Target, ribosomal processing cysteine protease Prp from Bacillota (possibly one domain of it): MIEIILYKRVAGNVGFCVSGHAGFEETGKDIVCASVSVLAINTVNAIKSFTDDRFSLQYDEDGKIDMMMKATLSPTSQVLLDTFELGMTSIYEEYGHDYINIKIEEV
Starting binder, an antibody Fv with heavy and light variable domains: VH: EVQLVESGGGLVQPGGSLRLSCAASGFTFSDSYMSWVRQAPGKGLEWVSLILPGGTTFYADSVKGRFIISRDNSKNTLYLQMNSLRAEDTAVYYCARFVMPPGFIVWGQGTTVTVSS VL: DIQLTQSPSFLSASVGDRVTITCRASQGIAFNLAWYQQKPGKAPKLLIYGAELLRSGVPSRFSGSGSGTEFKLTISSLQPEDFATYYCQQGYFFGPFTFGQGTRLEIK

A model of the two together, with the target as the first chain:
Amino acid sequence: MIEIILYKRVAGNVGFCVSGHAGFEETGKDIVCASVSVLAINTVNAIKSFTDDRFSLQYDEDGKIDMMMKATLSPTSQVLLDTFELGMTSIYEEYGHDYINIKIEEV
Amino acid sequence: EVQLVESGGGLVQPGGSLRLSCAASGFTFSDSYMSWVRQAPGKGLEWVSLILPGGTTFYADSVKGRFIISRDNSKNTLYLQMNSLRAEDTAVYYCARFVMPPGFIVWGQGTTVTVSS
Amino acid sequence: DIQLTQSPSFLSASVGDRVTITCRASQGIAFNLAWYQQKPGKAPKLLIYGAELLRSGVPSRFSGSGSGTEFKLTISSLQPEDFATYYCQQGYFFGPFTFGQGTRLEIK
Repeated sequence: MIEIILYKRVAGNVGFCVSGHAGFEETGKDIVCASVSVLAINTVNAIKSFTDDRFSLQYDEDGKIDMMMKATLSPTSQVLLDTFELGMTSIYEEYGHDYINIKIEEV
Repeated sequence: EVQLVESGGGLVQPGGSLRLSCAASGFTFSDSYMSWVRQAPGKGLEWVSLILPGGTTFYADSVKGRFIISRDNSKNTLYLQMNSLRAEDTAVYYCARFVMPPGFIVWGQGTTVTVSS
Repeated sequence: DIQLTQSPSFLSASVGDRVTITCRASQGIAFNLAWYQQKPGKAPKLLIYGAELLRSGVPSRFSGSGSGTEFKLTISSLQPEDFATYYCQQGYFFGPFTFGQGTRLEIK
């Protein structure tokens, strides 16, 4: 099960955590975990490239990606994080409940 | 305690075939992206192939159509079937675990393949 | 394919020196660059990923910087055990992954 946590405050998304392993027995499903990782990495890279916003970032050697914005977000970072949520929701709706769990945590 | 151990290297004539194996231990192999990376004598590193947990494969252009990466998750073993071997395939072949990110985090000791008349 | 060109190809330096190795990509790769160290007869070891993130257990004298097409690996105070060949590598996703040609670092 791939676990996705969306960190939220009153104004919206402030970060995310992606972790876990889906025991993929089928070739066509092994790209779901990679797709989640690609979107997470791209979101981090976009925030780094297009904003001066500060954030914490932790990768581990099992593929966990944990990111949280440290201060008031620029509008660009808010859009980028909302885009991440959109992408995760789209993957979840297409590939379903067997592989992905999305939670919201208020921080 | 995480280990990758390659085997099956040797001397082979051009046009021949060889099968490499990589035994994995100390991590969940069935959830891992696995790869082969080679290094010709005195040269740099060259990526060969990647396989995802469910068997989706990707190849470098230089080996596409000749090499077949595969895995047996029940045996924690990665394979590379090398066909139509050429002199330029002479290298040490490394088995590696890939994680997205940070990259090629675990490497075996390598097995040597020599393609020579 | 994205090509990586390292400079210099060979470098000789003394213990305690600050050393910088440059990697240039043929097109933009954002922050998707890693650095590896390889000692003679050994497999490569990952040092730095995401252009600037130090792998756990790697000494803090190693650092990475850059984005887009130009990246640098810096060793702030060279130690005898840093004698090795260093490779940059691009590709984070499904490949093709490419490595630079390598920079051989010798200690005087």

Prp is known for trimming the leader peptide from a protein of the large ribosomal subunit. The Fv sat across a helical stretch of the target from D30 to S49, flanked by the H21 and E25 to G28 loops and by the strand and loop residues from L57 to G63. The site was mixed in character: A34, V38 and I41 offered a greasy helix face, Y59 an aromatic surface, D30, E61 and D62 negative charge, and K48 a positive one. Antibody residues are numbered sequentially along each chain.

In the starting model, heavy G54, G55 and T56 hydrogen-bonded to the T27 and D30 region, while heavy M100 and P101 and light Y92, F93 and F94 covered the greasy face. Heavy R97 paired with D62, light R55 with E61, and light E52 with K48. The binding changes described below were calculated by a model that judges predicted interfaces; the structures are predictions too, and nothing was measured. Each mutant was compared with the incumbent, the best design up to that point.

The first mutant paired heavy G54S, in CDR-H2, with light E52Q, in CDR-L2, and was computed to be strongly unfavorable. The incumbent stayed. G54 had met T27 and D30 through its own backbone, and E52 had formed a salt bridge with K48. Neither new residue could be placed reliably. Glutamine is uncharged and could not have kept the salt bridge, which may have contributed, but the two swaps were not separated.

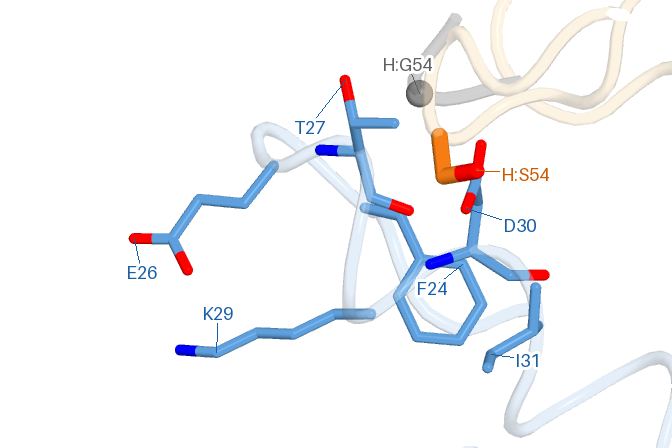
Heavy G54S laid onto the earlier design's pose, old side chain gray and new one orange, near target residues T27 and D30 in blue. These views use one predicted model apiece and draw its polar contacts as dashes; the text counts only contacts that most of the models share.

Heavy I105F, in CDR-H3, was computed to be strongly unfavorable on its own, so I105 was kept. Isoleucine had rested against the target's E61, and phenylalanine did the same. The one listed loss was elsewhere, where heavy P101 no longer touched I65. The larger ring may have fitted less well in this part of the loop, though the contacts alone hardly account for so large a drop.

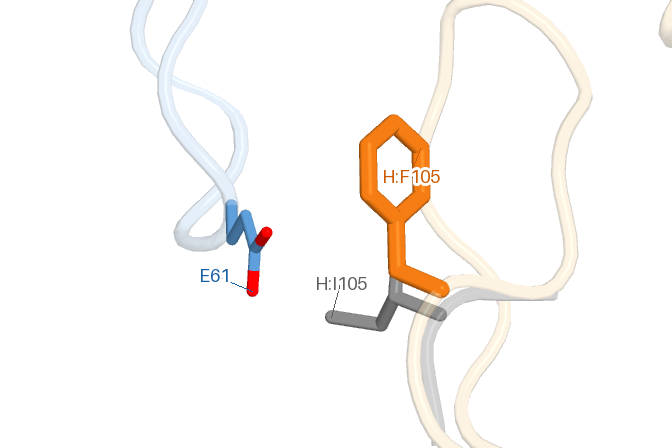
Heavy I105F beside target residue E61.

Next came light F31L, in CDR-L1, with light F94S, in CDR-L3. The double mutant was computed to be strongly unfavorable and was not carried forward. F31 had lain against N45 and K48, and F94 against A34; the model gave no dependable placement for either replacement. Serine is small and polar, a poor substitute for an aromatic ring against alanine, which may explain part of the loss. How much belonged to F31L could not be told.

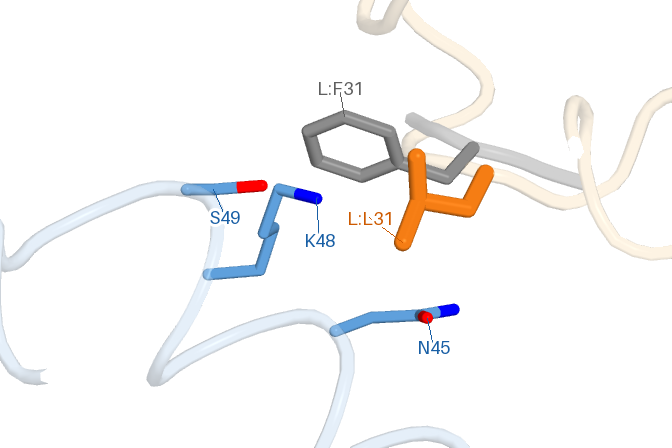
Light F31L near target residues N45 and K48.

Heavy G54D and heavy P101Q, in CDR-H2 and CDR-H3, were tried together and computed to be unfavorable, leaving the incumbent in place. D54 gained a side-chain hydrogen bond to the backbone of G28, but the glycine's backbone bonds to T27 and D30 were gone. Q101 still touched I41 and Y59 but not I65, and heavy Y33 lost its hydrogen bond to the backbone of A34. A likely contributor was repulsion between D54 and the target's D30, both negatively charged.

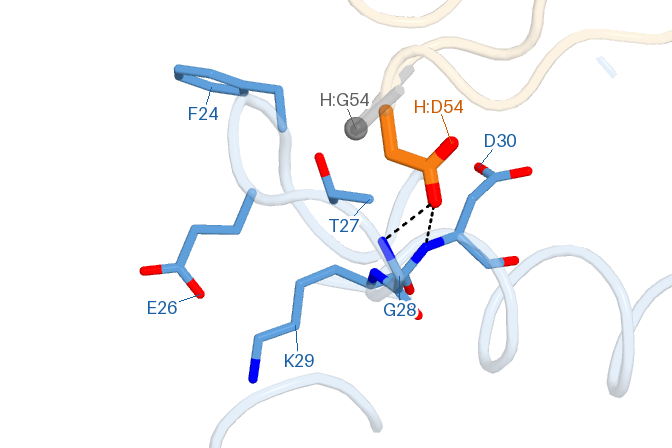
Heavy G54D near target residues T27, G28 and D30.

Heavy V99T, in CDR-H3, joined by light A30Q, in CDR-L1, was computed to be unfavorable, and the incumbent held. V99 had made a nonpolar contact with E61; T99 instead hydrogen-bonded to that residue's backbone. At light position 30, both alanine and glutamine only grazed N45. Meanwhile light N32 lost its hydrogen bond to N45, and heavy Y33 lost its contact with A34. These losses may have outweighed the new bond, but which swap caused them was unclear.

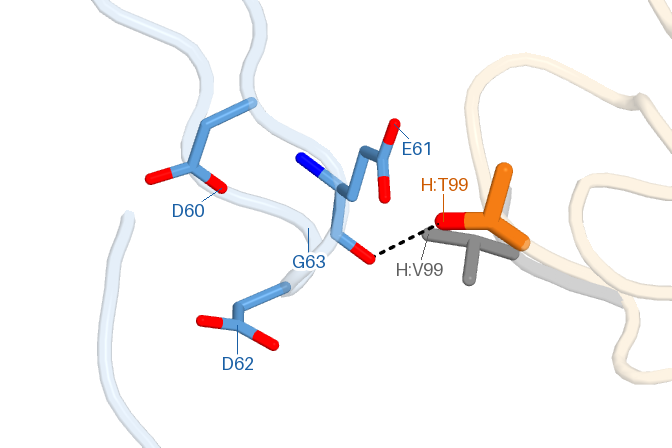
Heavy V99T near target residues E61 and D62.

A single swap in CDR-L3, light F93Y, was computed to be favorable, and this mutant became the incumbent. Phenylalanine had covered V38 and I41 on the target's helix, and tyrosine covered the same pair. The swap kept the aromatic ring and added a hydroxyl, which may suit a position at the edge of a greasy patch. No new bond from that hydroxyl was listed, however; the only gain was heavy P102 touching E61, so the contacts explained little.

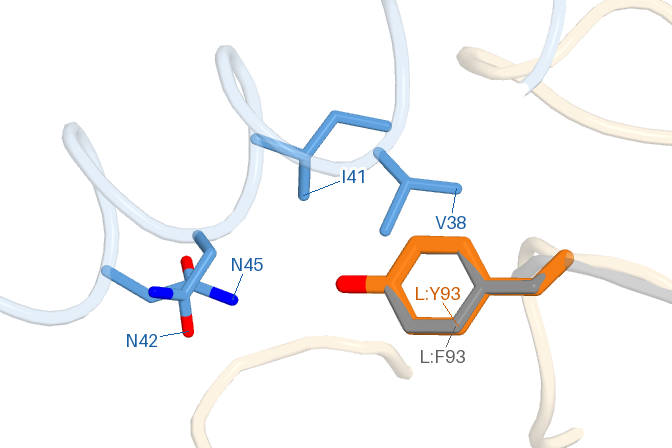
Light F93Y over target residues V38 and I41.

At the neighboring light position, also in CDR-L3, F94I was computed to be strongly unfavorable, and F94 stayed. The phenylalanine had rested on A34, and the model could not settle on a placement for isoleucine. Both side chains are greasy, so hydrophobicity alone did not seem to be enough here; the flat aromatic ring may have mattered.

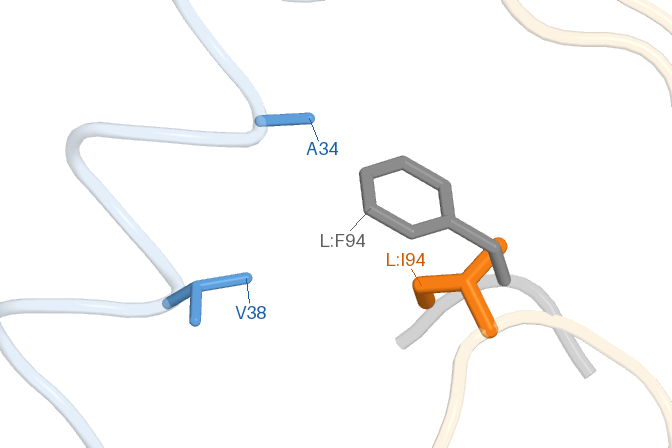
Light F94I laid onto the earlier design's pose, near target residues A34 and V38.

Heavy L52F, in CDR-H2, was computed to be strongly unfavorable and was dropped. Leucine had touched D30 and I31; phenylalanine kept D30 but exchanged I31 for A34. Around it, heavy S30 picked up a hydrogen bond to E25, while heavy D31 left H21 for G23 and heavy P102 left E61. The bulkier ring may have disturbed how the heavy chain settled, and the new contacts did not make up for it.

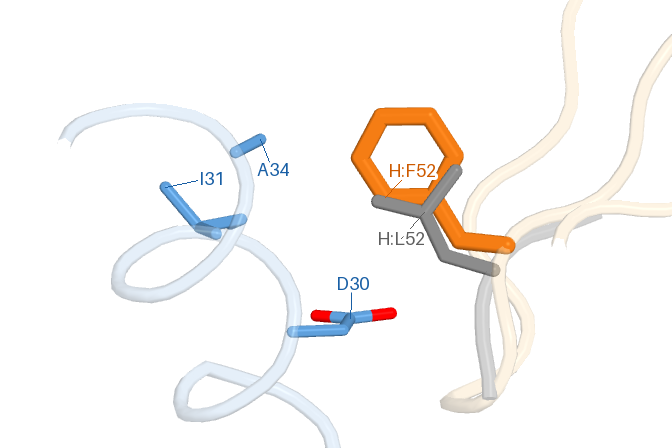
Heavy L52F near target residues D30, I31 and A34.

Heavy P102L, in CDR-H3, was computed to be unfavorable, and the incumbent kept its proline. P102 had touched only E61, whereas L102 reached both Y59 and E61, and heavy R97 gained a hydrogen bond to the backbone of E61. Against that, heavy P101 lost I65 and light A30 lost N45. On contacts alone the swap looked reasonable, so the result was not well explained.

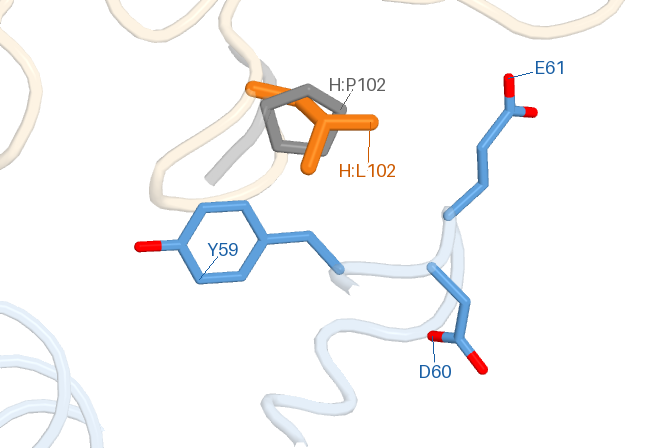
Heavy P102L near target residues Y59 and E61.

Heavy P53R put a long, positively charged side chain into CDR-H2 and was computed to be strongly unfavorable. The incumbent was unchanged. The proline had only grazed F24, E25 and D30, and the arginine had no trustworthy placement. Two acids nearby might have seemed to invite a positive charge, but that attraction evidently did not carry the mutant. The size of arginine may have been the obstacle.

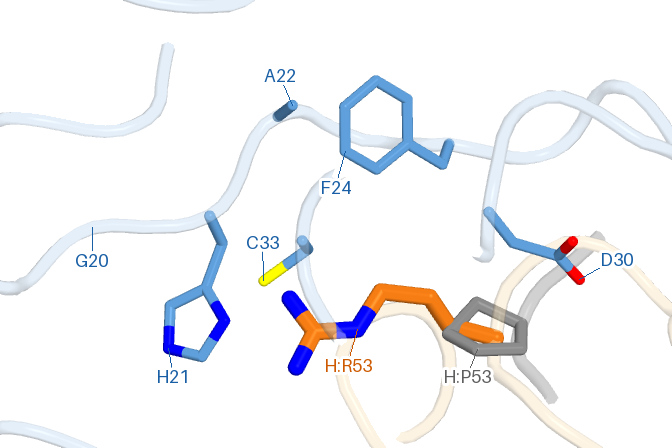
Heavy P53R laid onto the earlier design's pose, near target residues F24 and D30.

Heavy R97S, in CDR-H3, was computed to be strongly unfavorable, so the arginine remained. In the incumbent of the time R97 made only light contact with E61 and D62, although the starting model had shown a salt bridge to D62. Serine could not be placed with confidence. It is short and uncharged, so the probable cost was the loss of a positive charge facing two acids.

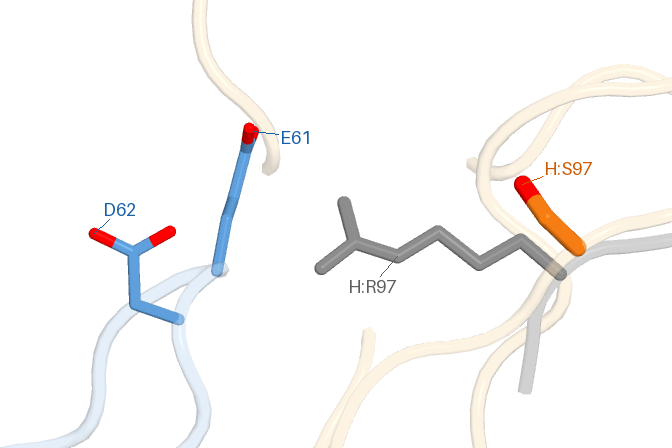
Heavy R97S near target residues E61 and D62.

Heavy P53N in CDR-H2 and heavy P101A in CDR-H3 were made together. The double mutant was computed to be favorable and was carried forward as the incumbent. N53 made only glancing contact, with A22, F24 and D30. A101 kept I41 and Y59 but gave up I65, and heavy R97 gained a hydrogen bond to the backbone of E61. That extra bond may have helped, but the benefit could not be assigned to either swap.

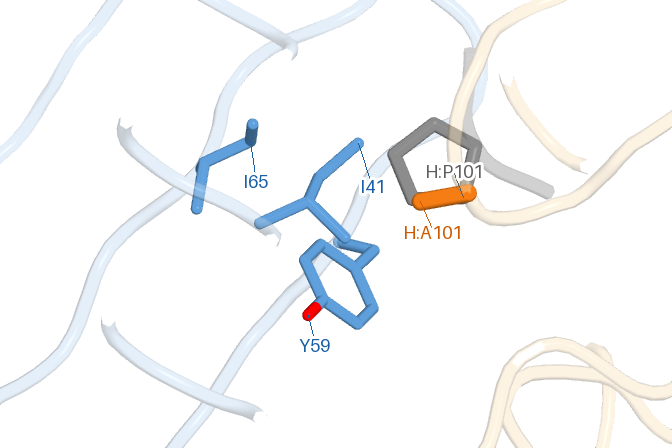
Heavy P101A near target residues I41, Y59 and I65.

Heavy T56S, in CDR-H2, and light L53M, in CDR-L2, were computed to be neutral as a pair, so the incumbent was retained. S56 preserved the hydrogen bonds of T56 to D30 and to the backbone of G28, and added contact with I31. M53 stayed on Y59 and reached L57 as well. Both swaps were conservative in size and polarity, which fits the lack of change.

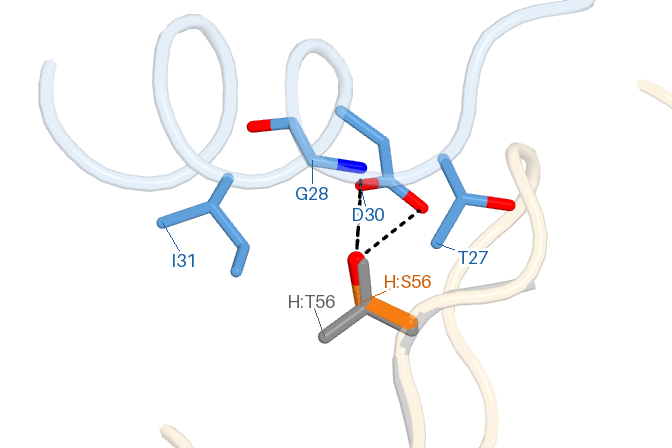
Heavy T56S near target residues G28, D30 and I31.

Heavy P102L was then made again, this time beside N53 and A101, and was computed to be favorable; the mutant became the incumbent. P102 had only brushed D60 in this background, while L102 covered Y59 and E61. Heavy M100 gained I41, and light A30 lost N45. Leucine had made the same two contacts in the earlier attempt, so the difference probably lay in the altered surroundings rather than in leucine's own contacts.

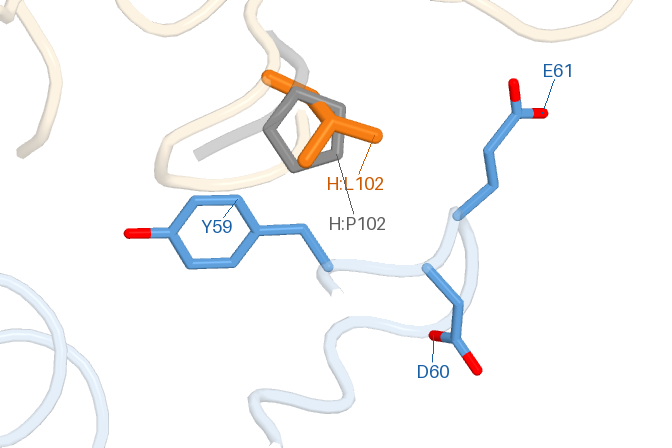
Heavy P102L, in the design with N53 and A101, near target residues Y59, D60 and E61.

Heavy D31S and heavy Y33F, both in CDR-H1, were combined and computed to be strongly unfavorable; neither was kept. D31 had rested against H21, which S31 merely grazed. Y33 had lightly touched D30 and A34, and F33 kept only a light touch on A34. Heavy N53 gained a hydrogen bond to the backbone of F24, which did not rescue the mutant. Losing the negative charge beside H21 may have hurt, but the swaps were not tested apart.

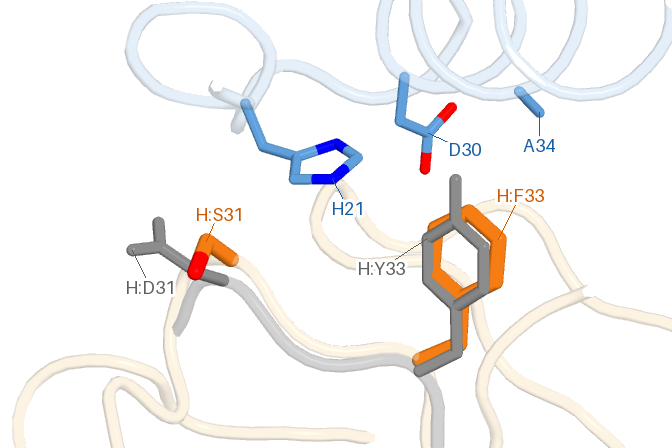
Heavy D31S and Y33F near target residues H21, D30 and A34.

The best design of the run carried heavy P53N, P101A and P102L with light F93Y, and was computed to be strongly favorable relative to the start: VH: EVQLVESGGGLVQPGGSLRLSCAASGFTFSDSYMSWVRQAPGKGLEWVSLILNGGTTFYADSVKGRFIISRDNSKNTLYLQMNSLRAEDTAVYYCARFVMALGFIVWGQGTTVTVSS VL: DIQLTQSPSFLSASVGDRVTITCRASQGIAFNLAWYQQKPGKAPKLLIYGAELLRSGVPSRFSGSGSGTEFKLTISSLQPEDFATYYCQQGYYFGPFTFGQGTRLEIK

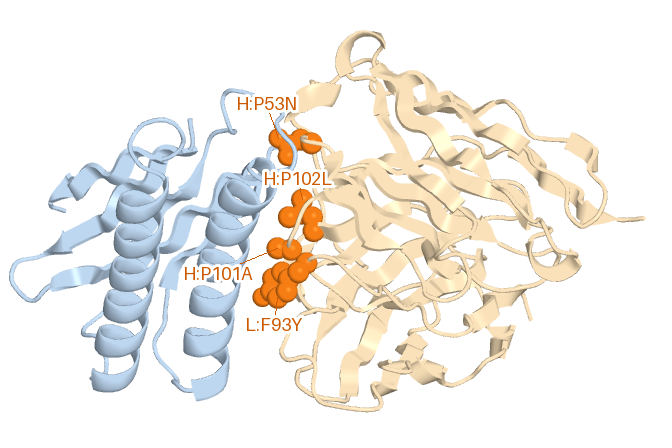
The whole final complex, target pale blue and binder pale orange, with the side chains that differ from the start as orange spheres.

For this target, the predictions favored a binder that met each part of the site with matching chemistry. Over the helix face of A34, V38 and I41, light position 94 called for an aromatic ring, since isoleucine was strongly unfavorable there as a single swap, and light 93 did better as tyrosine than as phenylalanine. Facing E61 and D62, heavy 97 needed its arginine. Near D30, heavy 52 favored leucine over the larger phenylalanine, and heavy 53 did not accept arginine; asparagine was part of a favorable pair there.

Heavy G54 was best left as glycine, whose backbone bonded to T27 and D30, though serine and aspartate were each tested only with a partner. Heavy T56 appeared to tolerate serine, and light L53 methionine, again only as a pair. Light E52 opposite K48 and heavy D31 and Y33 near H21 and A34 were also safer kept, with the same doubt.

In CDR-H3, isoleucine at heavy 105 was favored over phenylalanine. Against I41 and Y59, heavy 101 appeared in a favorable pair as alanine and an unfavorable one as glutamine, which hints at a small nonpolar residue. Leucine at heavy 102 was favored only once N53 and A101 were present, so a swap that fails in one background may merit another try after its neighbors change. The main things to avoid were added negative charge near D30, loss of positive charge near E61 and D62, and extra bulk at heavy 52, 53 and 105.